Engineer: What surface does this 68-residue minibinder cover on its target, a GCN5-related N-acetyltransferase from Treponema?

Target: MTALPIELIPTADRDFTEIEALYRAAIRHMQETGIDMWDYRRYPSADILRNDIRRRQLFTARHAPSGRIAVCVVLNGECDAQYDTAQWRFPATNPLIVHRLCVHPDFQRYGYGSAVMKHVLNQAETGGYESVRLDAFSRNRPSLAMYEKLGFRKAGEAHGVKGTFYLLEKDCTHSG

Starting binder: MSEKEEQIELMERYLAERGFMPPEVREEVRRLAEELYDELVARGGEVTDETMRRMAREVMSRVYFGYP

Analyst: It covers loops and neighboring helices and strands, including the target's basic Arg41 and Arg42, acidic Glu78, Asp80 and Asp84, and hydrophobic Tyr43, Ile48 and Phe165. All structures and binding effects here are computed predictions, not measurements.

Engineer: Will the target be bound less tightly after the binder replacements Arg18 to Leu, Glu24 to Asp and Phe65 to Tyr?

Analyst: Yes, far less tightly, by prediction. Originally, Arg18 and Glu24 form salt bridges with target Glu78 and Arg41, while Phe65 nestles against target residues including Ala158 and Phe165. The mutant has no reliable placement, so the cause is unresolved. The starting design remains the current lead.

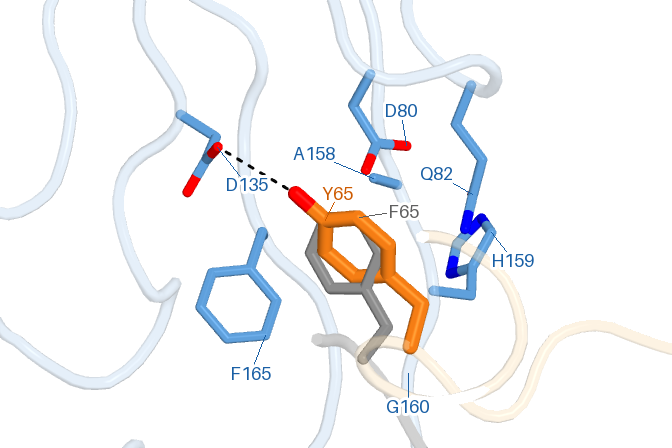
Phe65 to Tyr, with the old side chain gray, the new one orange, and target residues including Asp80, Ala158 and Phe165 blue. Only one of the repeated predictions is pictured each time, with dashes for its possible hydrogen bonds; a bond that most other predictions lack is treated as absent in the text.

Engineer: Judge Met60 to Lys with Tyr67 to Ile: does binding drop?

Analyst: No, predicted binding climbs, making this the current lead. Met60, in the third helix, has no steady partner, whereas lysine pairs with target Asp80. Loop residue 67 shifts from target Gln82 to His159 and Gly160. Either the charge pair or the new packing could help.

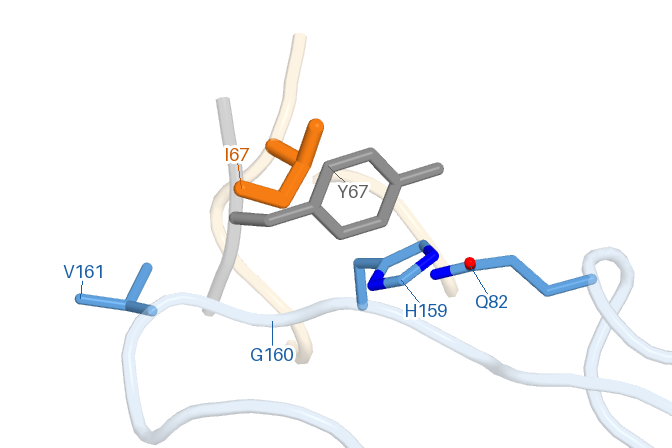
Tyr67 to Ile beside target Gln82, His159 and Gly160.

Engineer: I'm considering ordering Pro22 to Ser, Arg31 to Glu and Tyr64 to Phe together. Better or worse than the current lead?

Analyst: Better; modelled binding improves, and all three carry forward. Residue 22 only grazes the target, residue 31 has no lasting contact, and either ring at 64 rests against target Arg42 and Tyr43. Binder Val25 gains packing against target Arg42 while binder Phe65 loses some, so the contacts offer no clear explanation.

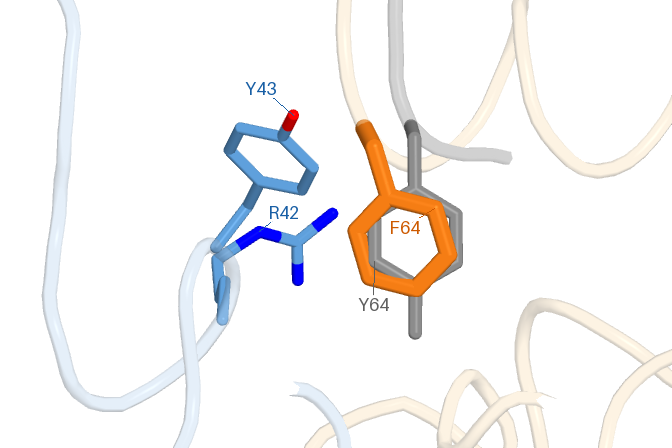
Tyr64 to Phe beside target Arg42 and Tyr43.

Engineer: Is the mutant with Glu17 to His and Glu24 to Gln a weaker or stronger partner?

Analyst: Much weaker, the prediction suggests, with no dependable bound structure. In the current lead, Glu17's backbone hydrogen-bonds to target Arg54, and Glu24 pairs with target Arg41. Neutral glutamine cannot keep that salt bridge, though the histidine may also contribute.

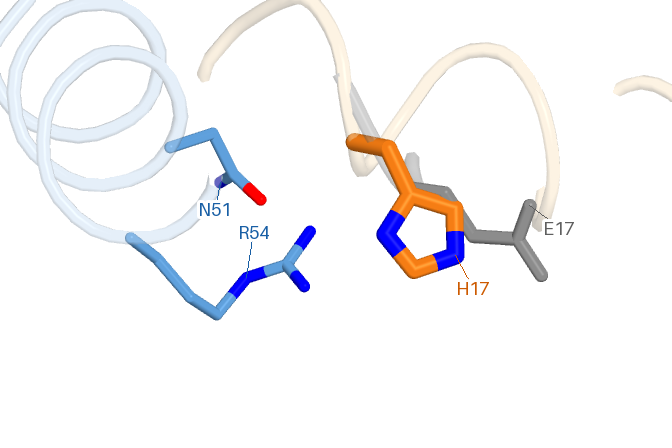
Glu17 to His, overlaid on the earlier design's pose, near target Asn51 and Arg54.

Engineer: Will binding loosen after Arg18 to Lys and Glu28 to Asp?

Analyst: Yes, it is expected to loosen. Both salt bridges survive, from residue 18 to target Glu78 and from residue 28 to target Arg42. The shorter side chains may make them with poorer geometry, but the contacts alone don't explain the decline.

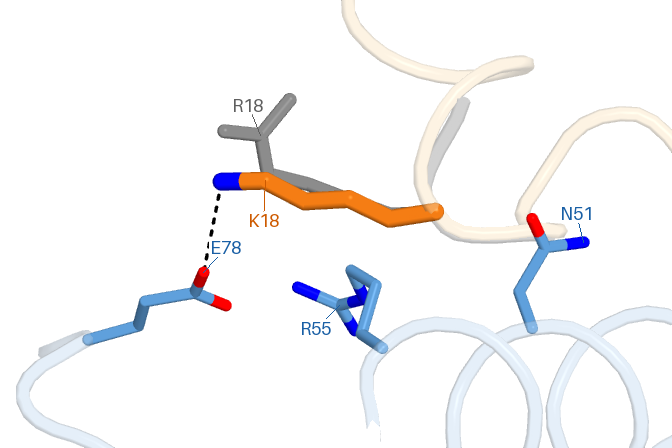
Arg18 to Lys near target Asn51, Arg55 and Glu78.

Engineer: Take Arg18 to His, Gly19 to Val and Arg57 to Tyr: does binding drop?

Analyst: Yes, computed binding drops sharply, and the mutant's placement is uncertain. The two arginines normally pair with target Glu78 and Asp84, and neither substitute is reliably positive. Valine might also strain the loop where Gly19 skims target Ile48 and its neighbors.

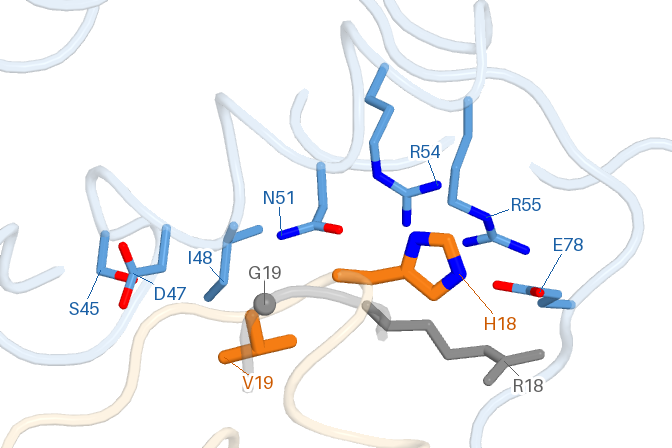
Arg18 to His and Gly19 to Val, overlaid on the earlier pose, near target Ile48, Arg55 and Glu78.

Engineer: Would Glu17 to Tyr with Ile67 to Trp bind better or worse than the current lead?

Analyst: Far worse, by prediction. Ile67 lies against target Gln82 and Ala158 in the current lead, and Glu17 bonds to target Arg54 through its backbone. Bulky rings may fit poorly, but without a trustworthy bound structure that is conjecture.

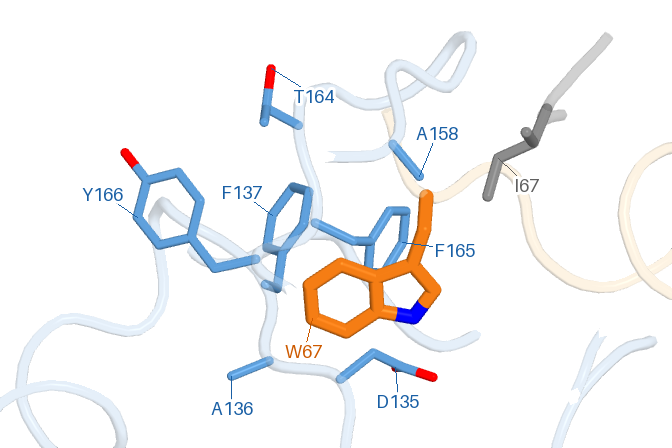
Ile67 to Trp, overlaid on the earlier pose, near target Phe137, Ala158 and Phe165.

Engineer: Do Arg57 to Tyr and Val63 to Ala make a weaker or stronger partner?

Analyst: Weaker, it appears from the model. Tyrosine still touches target Ala81 but gives up arginine's salt bridge to target Asp84 and hydrogen bonds to the backbone of target Cys79 and Asp80. Residue 63 keeps its backbone bond to target Arg42, so position 57 is the likelier cause.

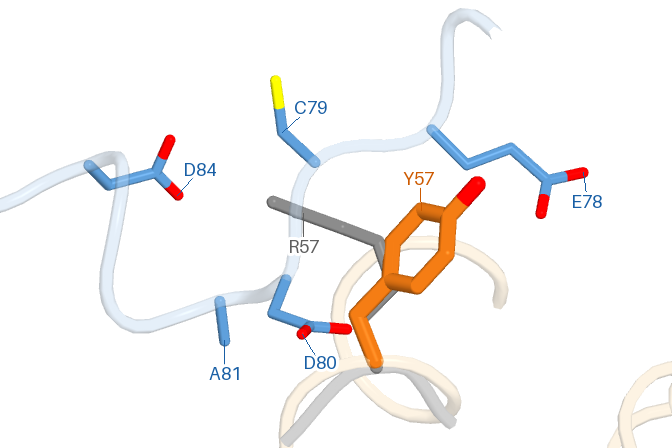
Arg57 to Tyr beside target Cys79, Asp80, Ala81 and Asp84.

Engineer: Will the target be held less tightly after Phe65 to Leu and Gly66 to Asn?

Analyst: No, about equally tightly in the prediction, so the current lead stays. Leucine trades phenylalanine's contact with target Tyr43 for target Asp80 and Phe165. The backbone bond to target Val161 passes from binder residue 66 to 65, suggesting that this segment can compensate.

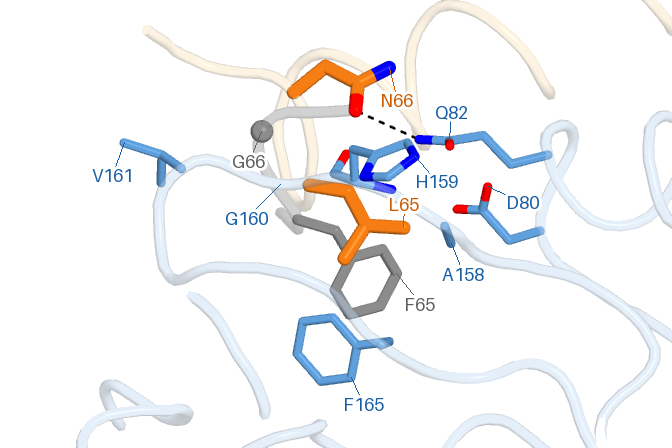
Phe65 to Leu and Gly66 to Asn near target Asp80, Val161 and Phe165.

Engineer: Judge Ile8 to Val, Phe20 to Tyr and Asp49 to Glu: does binding fall?

Analyst: No, modelled binding holds roughly steady, and none is adopted. Binder positions 8 and 49 make no persistent contact. In the loop, Tyr20 keeps the ring's packing against target Tyr43 and Ile48 and adds a hydrogen bond to target Arg100, without evident net benefit.

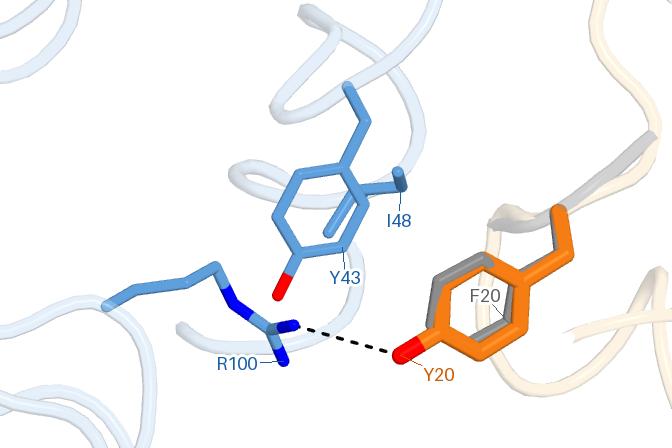
Phe20 to Tyr among target Tyr43, Ile48 and Arg100.

Engineer: If I order Arg18 to Gln with Glu24 to Ile, should I expect better or worse binding?

Analyst: Worse; predicted binding drops steeply. Gln18 merely brushes target Glu78, and Ile24 touches target Arg41 without complementing its charge. Binder Lys60 also loses its salt bridge to target Asp80. Packing seems a poor substitute for these charge pairs.

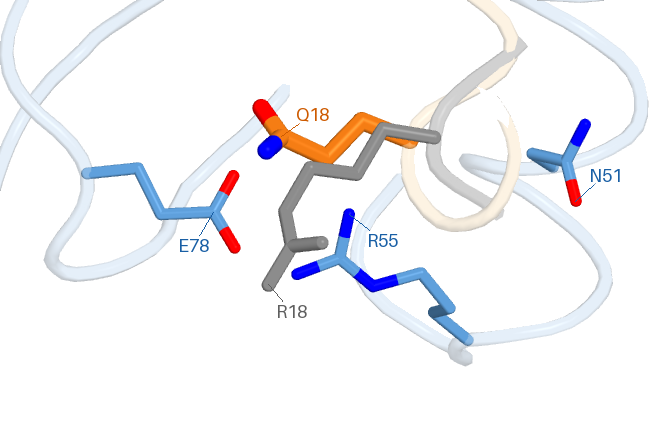
Arg18 to Gln near target Asn51, Arg55 and Glu78.

Engineer: Is the Arg57 to Pro, Ser61 to Asp mutant a weaker or stronger partner?

Analyst: Far weaker, as modelled. Of arginine's contacts, proline keeps only target Ala81, and it may distort the third helix. Ser61 hydrogen-bonds to target Gln82; aspartate bonds to the backbone there but brings negative charge close to target Asp80, probably causing repulsion.

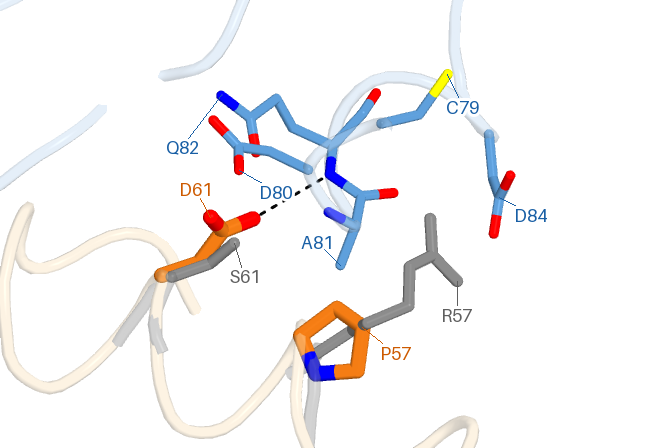
Arg57 to Pro and Ser61 to Asp beside target Asp80, Ala81, Gln82 and Asp84.

Engineer: Will binding be less tight after Phe20 to Tyr and Glu58 to Arg?

Analyst: No, it is predicted to be tighter, and this becomes the current lead. Arg58 settles against target Ala81, which glutamate hardly reaches, while residue 20 keeps target Ile48 but leaves Tyr43. Since the earlier Tyr20 mutant shows no gain, positive charge near the target's acidic stretch is a plausible cause, though Arg58 is not tested alone.

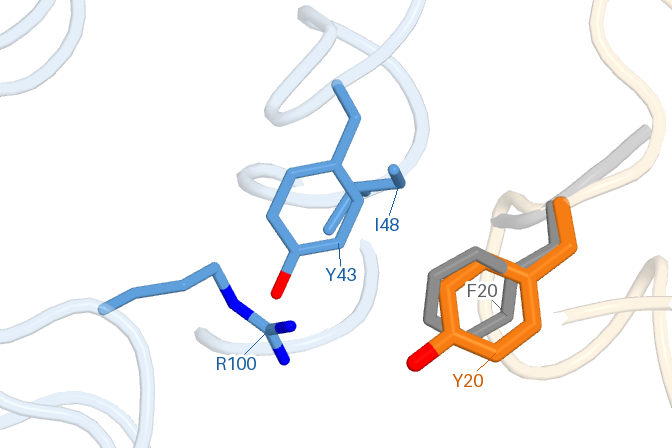
Phe20 to Tyr with target Tyr43, Ile48 and Arg100.

Engineer: Consider Glu17 to Asp, Glu28 to Thr and Ile67 to Thr: does binding drop?

Analyst: Yes, computed binding drops greatly. Thr28, in the second helix, loses the salt bridge to target Arg42, and Thr67 only skims target Gln82 and Ala158, where isoleucine packs. Asp17 gains a backbone bond to target Arg54, apparently too little to compensate.

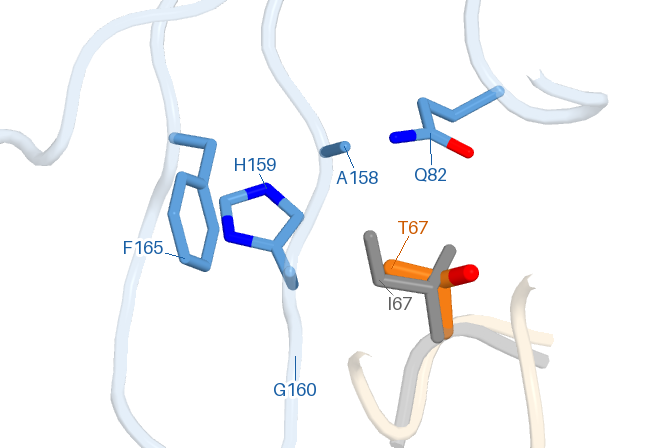
Ile67 to Thr near target Gln82, Ala158 and His159.

Engineer: Would Ser22 to Glu, Glu28 to Asn and Lys60 to Leu bind better or worse than the current lead?

Analyst: Much worse in the prediction, with no credible bound arrangement. The replacements remove the charges that pair with target Arg42 and Asp80, and put an acid where Ser22 now touches target Asp47. Any of these could hurt.

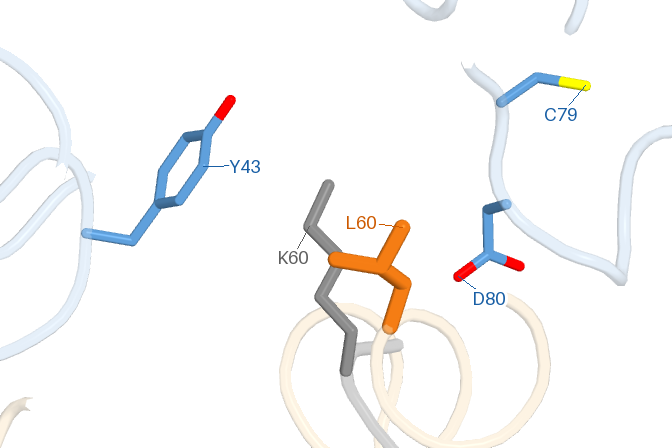
Lys60 to Leu near target Tyr43, Cys79 and Asp80.

Engineer: Which design comes out best overall?

Analyst: The current lead, predicted to bind far better than the start. It carries Phe20 to Tyr, Pro22 to Ser, Arg31 to Glu, Glu58 to Arg, Met60 to Lys, Tyr64 to Phe and Tyr67 to Ile.

Final binder: MSEKEEQIELMERYLAERGYMSPEVREEVRELAEELYDELVARGGEVTDETMRRMARRVKSRVFFGIP

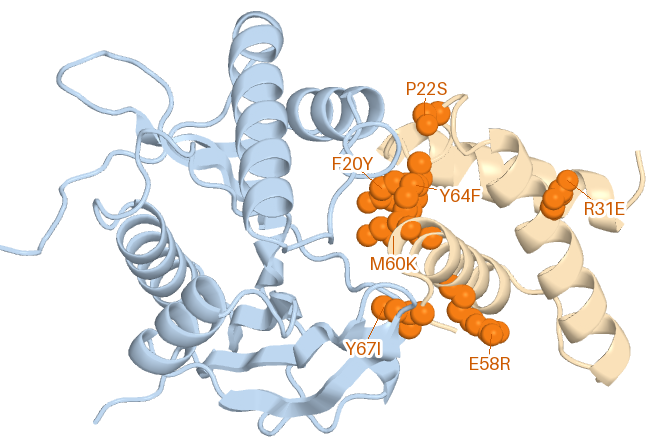
The final complex, with the target pale blue, the binder pale orange and side chains that differ from the start as orange spheres.

Engineer: What does this target want from a binder?

Analyst: The predictions favor matched charges, although grouped replacements leave individual contributions uncertain. Binder Glu24 and Glu28 meet target Arg41 and Arg42, while binder Arg18, Arg57 and Lys60 meet target Glu78, Asp84 and Asp80, with binder Arg58 nearby.

They also favor aromatic rings at binder positions 20 and 64, against target Ile48 and Tyr43, and hydrophobic side chains beside the target's strands: phenylalanine or leucine at binder position 65 and isoleucine at 67. Small, neutral serines suit binder positions 22 and 61. The predictions argue against acids at those two sites, proline at 57, and neutralizing or shortening the side chains that form the salt bridges.